The target is the RlpA-like protein double-psi beta-barrel domain-containing protein from Tieghemiomyces parasiticus.

Target sequence: MTSILTPPIVAATKTVPAFRQEDHVMVGSCNIRCEPGSLWISLGSAEMQNPPNPNSNPKCGKLATVTFDGGPPLNLTITDTCDDCGHNGYAVAVSGAAAKALGPKFMALDRPDITYSINS

Starting antibody Fv, with heavy (HC) and light (LC) chains each numbered sequentially: VH: QVQLQESGPGLVAPSQSLSITCTVSGFSLTSYIVNWVRQPPGKGLEWLGMILSSGSTYYNSALKSRLSISKDNSKSQVFLKMNSLHTDDTARYYCARAVSVSSDYWGQGTTLTVSS VL: DIVLTQSPASLSASVGETVTITCRASGNIYGKLAWYQQKQGKSPQLLVYYRSKLADGVPSRFSGSGSGTQYSLKINSLQPDDFGSYYCQHFYRDPLTFGGGTKLEIK

The predicted pose of the binder on its target:
Amino acid sequence: MTSILTPPIVAATKTVPAFRQEDHVMVGSCNIRCEPGSLWISLGSAEMQNPPNPNSNPKCGKLATVTFDGGPPLNLTITDTCDDCGHNGYAVAVSGAAAKALGPKFMALDRPDITYSINS
Amino acid sequence: QVQLQESGPGLVAPSQSLSITCTVSGFSLTSYIVNWVRQPPGKGLEWLGMILSSGSTYYNSALKSRLSISKDNSKSQVFLKMNSLHTDDTARYYCARAVSVSSDYWGQGTTLTVSS
Amino acid sequence: DIVLTQSPASLSASVGETVTITCRASGNIYGKLAWYQQKQGKSPQLLVYYRSKLADGVPSRFSGSGSGTQYSLKINSLQPDDFGSYYCQHFYRDPLTFGGGTKLEIK
Repeated sequence: MTSILTPPIVAATKTVPAFRQEDHVMVGSCNIRCEPGSLWISLGSAEMQNPPNPNSNPKCGKLATVTFDGGPPLNLTITDTCDDCGHNGYAVAVSGAAAKALGPKFMALDRPDITYSINS
Repeated sequence: QVQLQESGPGLVAPSQSLSITCTVSGFSLTSYIVNWVRQPPGKGLEWLGMILSSGSTYYNSALKSRLSISKDNSKSQVFLKMNSLHTDDTARYYCARAVSVSSDYWGQGTTLTVSS
Repeated sequence: DIVLTQSPASLSASVGETVTITCRASGNIYGKLAWYQQKQGKSPQLLVYYRSKLADGVPSRFSGSGSGTQYSLKINSLQPDDFGSYYCQHFYRDPLTFGGGTKLEIK
């Protein structure tokens, strides 16, 4: 029996706790400027698998598609690594603007679960 | 091997301007952040600002009105400029390479004395 | 601005002892904290980044920990070469402030 992974278009998804962070002008491990109001995500260290220069991570600048509570998908730019988000290195952080876009139910919870996949 | 070296005027009178050059080798300014940090004699470290690989800059808000950071990628040089110097600006000035904003390689620093 | 308060401001300890230096932030910095060592007359050197990751070449007797607003640097089995000043710095938001420093004196 030959094992063939046929749907490369259907990226693996993960359901993990998400922190929200205050919007601010900052740069993360990807060396990408994050303006207030921008839609970014900080992935856990286990997902990122940073090389010695984290700025060179091939995931930097790619999109992650996020859903919350069965709602519409939201595309977030991968800009940073969350080394201490927990969940065996898979929990994430989202920008304040991203949290607001996920809606008031997301904003009312401390560390709500989101589902994400990384676009190629 | 990664190296950073600061070069500045040493002694400057109050109200004049400072210009310090950080010359780097062993890495590309198109791939790394450079931080500027100063340390007054006998005191702690103060972050001044940084320049990203893209050329975007961030500054300590307390100094922002007087401070300018720029670079020349082809010459491997980063420039710190500070106007309207005061005796409180007397310090050792460092440039440092950053990866993910933490400064992993530092120059030796250059001393600026602001005195009449 | 996030203010980092280090304690103690200075301490003395004997070789072989274990010491802990603390850094308290005025707001949540989400583990975005580094520790630097500065020996007398030298440039700072990175010890720890992202709260707990050791920089290359740093001995495992150094460790960082904490979360939220409370962070610590622990030095096990203190060596004579460990004397100097220690600074925390956050990189959560502008400005990337340093703590006031802790001077470690070894007897």

All structures and outcomes here are computed predictions, not laboratory measurements.

## Candidate 1

The starting design receives HC S100G and LC D94V. HC S100, in CDR-H3, rests against target S29, while LC D94, in CDR-L3, only grazes target V25. The pair is predicted to be beneficial and becomes the parent sequence, the base for further mutations.

LC V94 forms a backbone-to-backbone hydrogen bond with target V25, HC G100 makes only faint contacts, and HC Y58 loses its packing against target M26. Valine may position the backbone better, and glycine may relieve crowding, but their contributions cannot be separated.

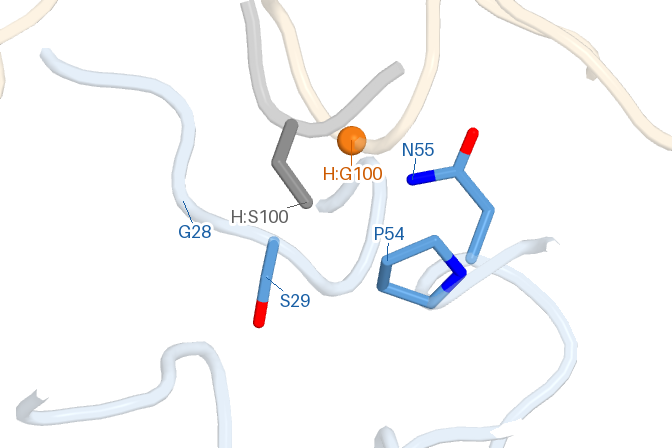
HC S100G beside target G28, S29, P54 and N55, with the old side chain gray, the new residue orange and the target blue. The close-ups each come from a single predicted structure, whose polar contacts are dashed; the text counts only contacts that most of the models share.

## Candidate 2

HC I33Q changes a CDR-H1 residue lying against target N31. LC R93T replaces a CDR-L3 arginine that both packs and hydrogen-bonds with target H24. The predicted effect is neutral, so the parent sequence stays.

Both new residues keep the packing, and LC T93 hydrogen-bonds to the target V25 backbone instead of H24. HC T57 and LC V94 also gain contacts, so gains and losses may balance.

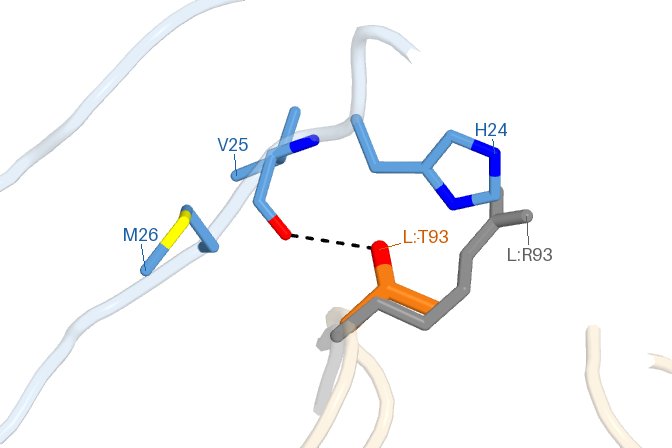
LC R93T with target H24, V25 and M26.

## Candidate 3

This candidate combines HC S31Y, LC Y92F and LC R93Y. HC S31 makes a backbone hydrogen bond to target N53, and both LC residues lean on target H24. Together the mutations are predicted to be deleterious and are dropped.

The backbone bond and the packing survive, and LC F92 also reaches target M26. However, LC Y93 lacks the arginine's hydrogen bond and, unlike threonine, makes no substitute, which may contribute to the decline.

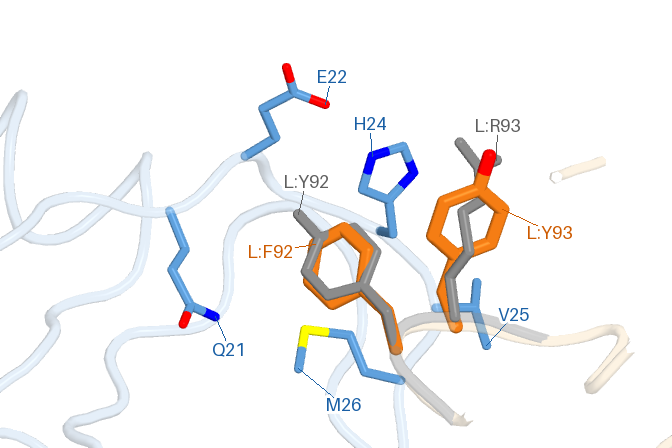
LC Y92F and R93Y near target E22, H24 and M26.

## Candidate 4

HC Y58K alters a CDR-H2 tyrosine lying across target V25, V27 and R33. In CDR-L2, LC Y50H replaces a contact with target D80 and D83, and LC R51K changes the salt-bridge partner of target D84. The prediction is deleterious, and none is kept.

LC K51 retains the salt bridge, while LC H50 hydrogen-bonds to target D83 instead of D80. HC K58 pairs with target E35 but also sits near the positive target R33. Repulsion there is one plausible cost.

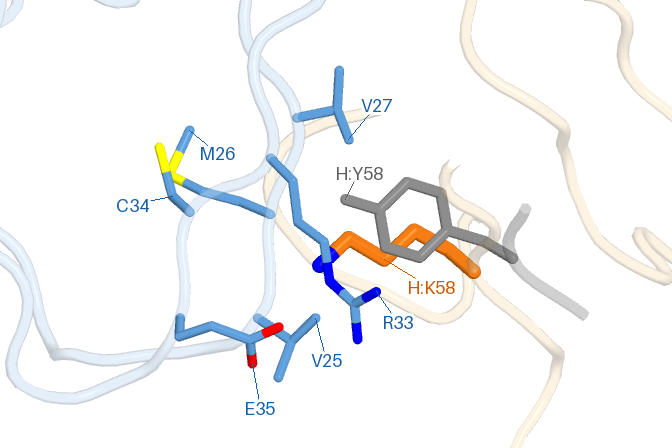
HC Y58K among target V25, V27, R33 and E35.

## Candidate 5

LC R51H changes the arginine paired with target D84, while LC Y92L and R93L change the residues against target H24. This set is predicted to be strongly deleterious and is discarded.

The binder cannot be placed reliably, so its new contacts are unknown. Mostly uncharged histidine is a poor salt-bridge partner, and leucine's side chain cannot hydrogen-bond, so two polar anchors may be lost at once.

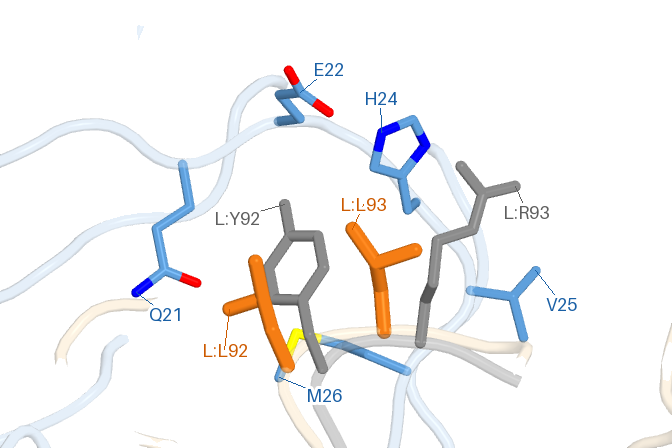
LC Y92L and R93L, shown with target E22, H24 and V25.

## Candidate 6

HC G100Q adds a side chain where glycine skims target S29, N53, P54 and N55. It comes with LC R93L, at the hydrogen bond to target H24. A strongly deleterious effect is predicted, leaving the parent sequence unchanged.

No dependable binding arrangement emerges. Glutamine may crowd the target loops, but LC R93L also appears in candidate 5 and could be responsible.

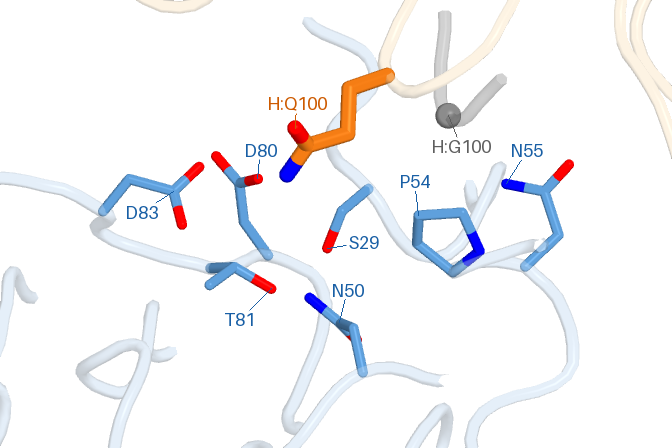
HC G100Q, shown with target S29, P54, N55 and D80.

## Candidate 7

HC S31D is tested alone, at the CDR-H1 position whose backbone bonds to target N53. It is predicted to be neutral and is not retained.

Aspartate keeps that bond, and LC V94 gains packing against target V25. A contact made through the backbone probably depends little on this side-chain swap.

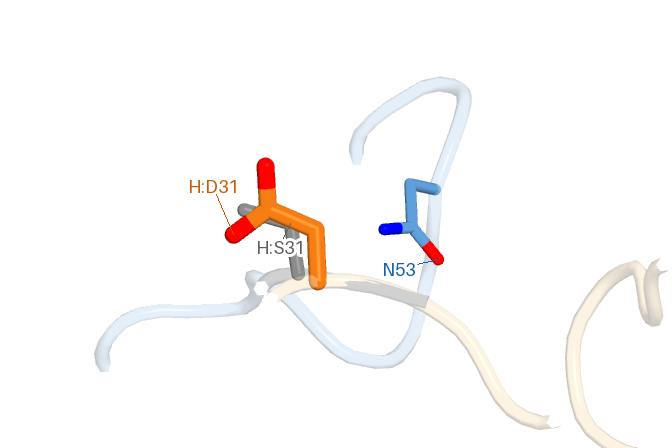
HC S31D next to target N53.

## Candidate 8

HC S31T revisits the contact with target N53, while HC L52W enlarges a CDR-H2 leucine nestled against target V27 and N31. Predicted to be strongly deleterious, the pair is set aside.

The modelled complex is too uncertain to interpret. Since HC position 31 tolerates aspartate, the likelier cause is a tryptophan too bulky for the leucine's space.

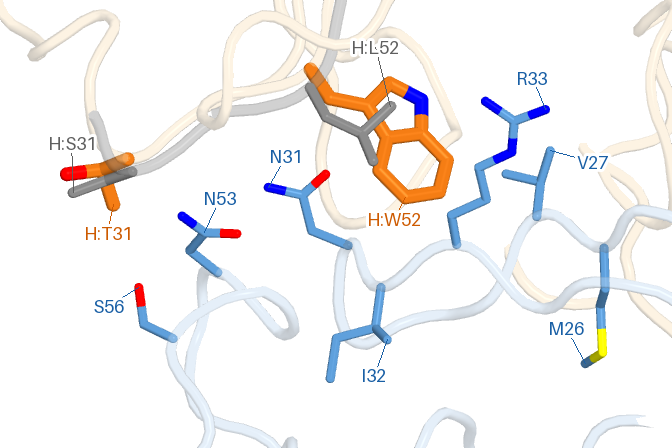
HC L52W and S31T, shown with target V27, N31, R33 and N53.

## Candidate 9

HC S31D returns alongside HC V99N and LC G31R. HC S31 bonds to target N53, HC V99 in CDR-H3 sits against target P54, and LC G31 in CDR-L1 has no steady partner. The combination is predicted to be beneficial, and all three mutations enter the parent sequence.

HC D31 keeps its bond. HC N99 still meets target P54 and adds a backbone hydrogen bond to target N55. LC R31 bonds to the target D83 backbone, bringing positive charge to an acidic patch. Because HC S31D alone is neutral, the gain probably involves one or both of the others.

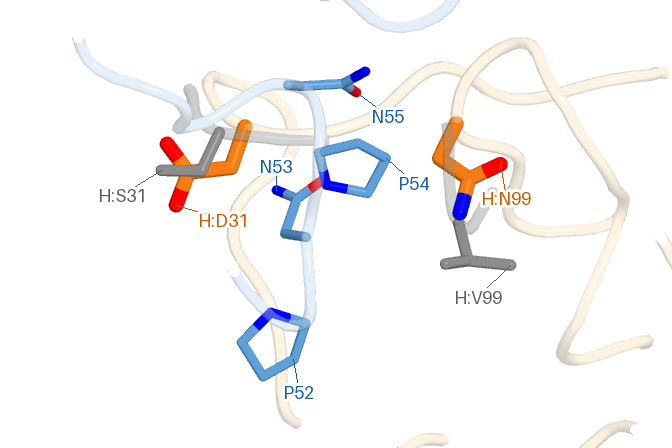
HC V99N and S31D beside target N53, P54 and N55.

## Candidate 10

HC I33L and S53Y both concern target N31, which the isoleucine packs against and the CDR-H2 serine holds by hydrogen bonds. The predicted outcome is strongly deleterious, and neither carries forward.

There is no trustworthy placement to inspect. Tyrosine probably cannot reproduce serine's close-range bonding, although the altered branching of leucine may also matter.

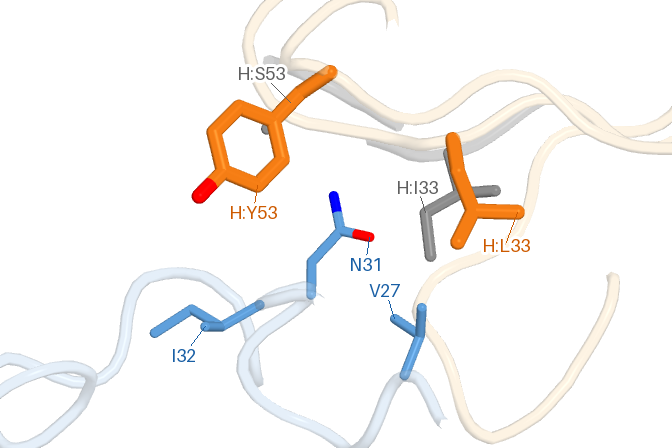
HC I33L and S53Y, shown with target V27, N31 and I32.

## Candidate 11

HC S53M replaces the same serine at target N31, and LC R31S shortens the arginine reaching the target D83 backbone. These mutations are predicted to be strongly deleterious, so the parent sequence stands.

The binding geometry is again unresolved. Both candidates that enlarge HC S53 fare badly, suggesting a need for a small polar residue, though neither isolates it.

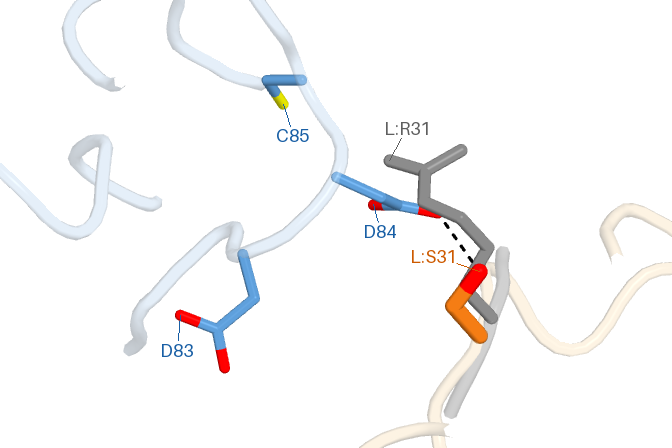
LC R31S, shown with target D83, D84 and C85.

## Candidate 12

HC Y58A removes a ring that covers target V25, V27 and R33 and now also hydrogen-bonds to R33. This single mutation is predicted to be beneficial and joins the parent sequence.

Alanine hardly reaches target R33, but neighbouring HC T57 gains a backbone hydrogen bond to it, and LC Y92 bonds to the target E22 backbone. Removing bulk may let the binder settle more favorably, which the long, charged lysine of candidate 4 might not allow. A residue with many contacts is not necessarily helping.

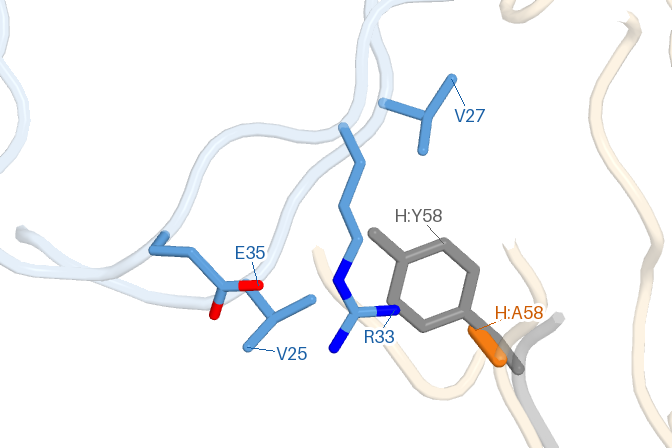
HC Y58A near target V25, V27, R33 and E35.

## Candidate 13

LC K32N changes the CDR-L1 lysine salt-bridged to target D80. LC Y50E replaces a tyrosine that lies against target D83 and bonds to the target T81 backbone. The pair is strongly deleterious in the prediction and is dropped.

No reliable complex is obtained. Removing a positive charge and adding a negative one beside target aspartates probably spoils the electrostatic match.

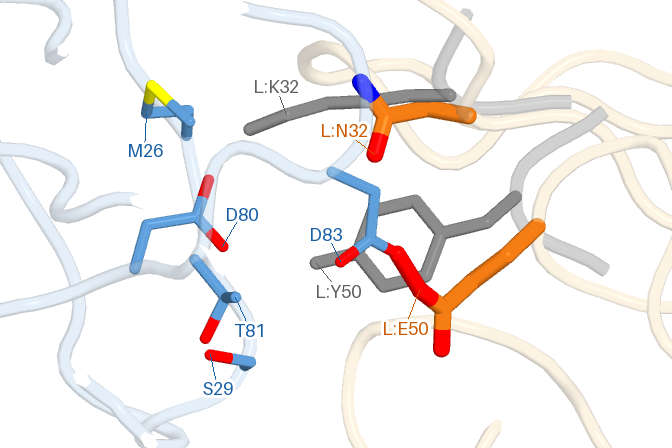
LC K32N and Y50E, shown with target D80, T81 and D83.

## Candidate 14

HC S56E in CDR-H2 and LC F91I in CDR-L3 change residues that only brush target R33 and V27, respectively. A beneficial effect is predicted, and both pass into the parent sequence.

HC E56 now packs against target R33, while LC I91 remains peripheral. Glutamate's charge suits an arginine neighbour, making it the more apparent explanation, but no salt bridge is seen and neither mutation is tested alone.

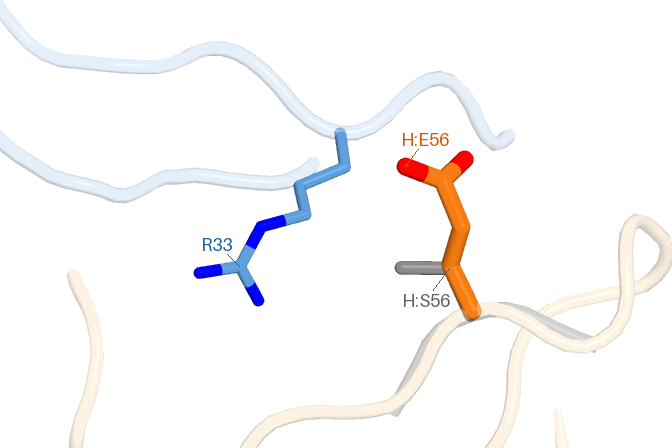
HC S56E beside target R33.

## Candidate 15

HC G100S restores the original serine where glycine lightly contacts target V27, G28 and S29. LC Y50F removes the hydroxyl from the ring against target D83. The result is predicted to be strongly deleterious and is not adopted.

HC S100 presses against target S29, and HC V101 shifts from there to target V27. HC N99 and LC R93 lose their hydrogen bonds to target N55 and H24, and LC F50 scarcely meets target D83. New contacts from HC L52 and LC Y92 apparently do not compensate. With candidates 1 and 6, this suggests little room at HC position 100, although the hydroxyl may matter too.

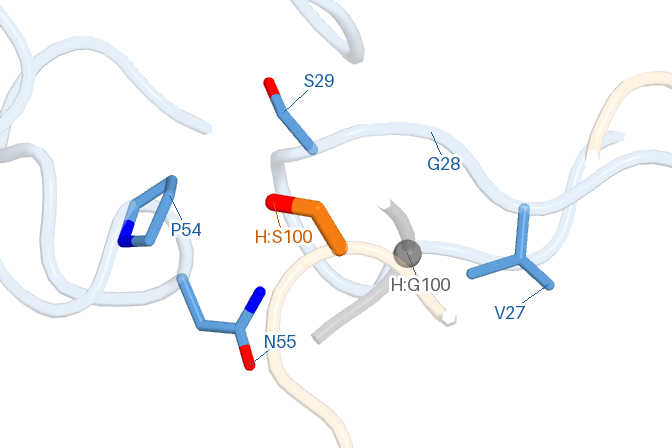
HC G100S among target V27, G28, S29, P54 and N55.

## What the predictions favor

Candidate 14 is the best design, predicted to be far better than the start. It carries HC S31D, S56E, Y58A, V99N and S100G, with LC G31R, F91I and D94V.

Final sequence: VH: QVQLQESGPGLVAPSQSLSITCTVSGFSLTDYIVNWVRQPPGKGLEWLGMILSSGETAYNSALKSRLSISKDNSKSQVFLKMNSLHTDDTARYYCARANGVSSDYWGQGTTLTVSS VL: DIVLTQSPASLSASVGETVTITCRASGNIYRKLAWYQQKQGKSPQLLVYYRSKLADGVPSRFSGSGSGTQYSLKINSLQPDDFGSYYCQHIYRVPLTFGGGTKLEIK

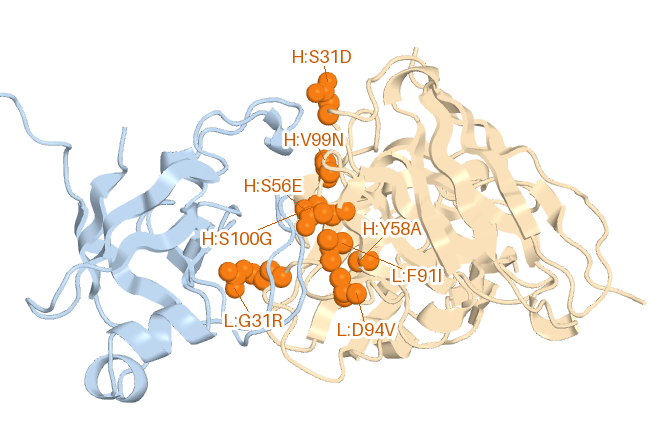
The final complex, with the target pale blue, the binder pale orange and side chains that differ from the start as orange spheres.

The modelled site consists mostly of loops. At target D80, D83 and D84, the predictions favor positive partners at LC K32, K53 and R51, respectively, with LC Y50 alongside. Along target E22 to V25, they favor hydrogen bonding from LC Y92, LC R93 and the LC V94 backbone.

Around target V27 and N31, they favor medium-sized hydrophobic residues at HC I33, M50 and L52, plus the small polar HC S53. Near target R33, alanine is preferred at HC position 58, the only gain isolated to one mutation, and glutamate appears to suit HC position 56. At target N53 to N55, HC D31 and N99 supply backbone bonds and HC Y32 adds packing, with glycine favored nearby at HC position 100.

Although most of the evidence comes from combined mutations, the predictions argue against added bulk at HC positions 52, 53 and 100, lysine at HC position 58, leucine at LC position 93, and lost positive or added negative charge facing the target's acidic patch.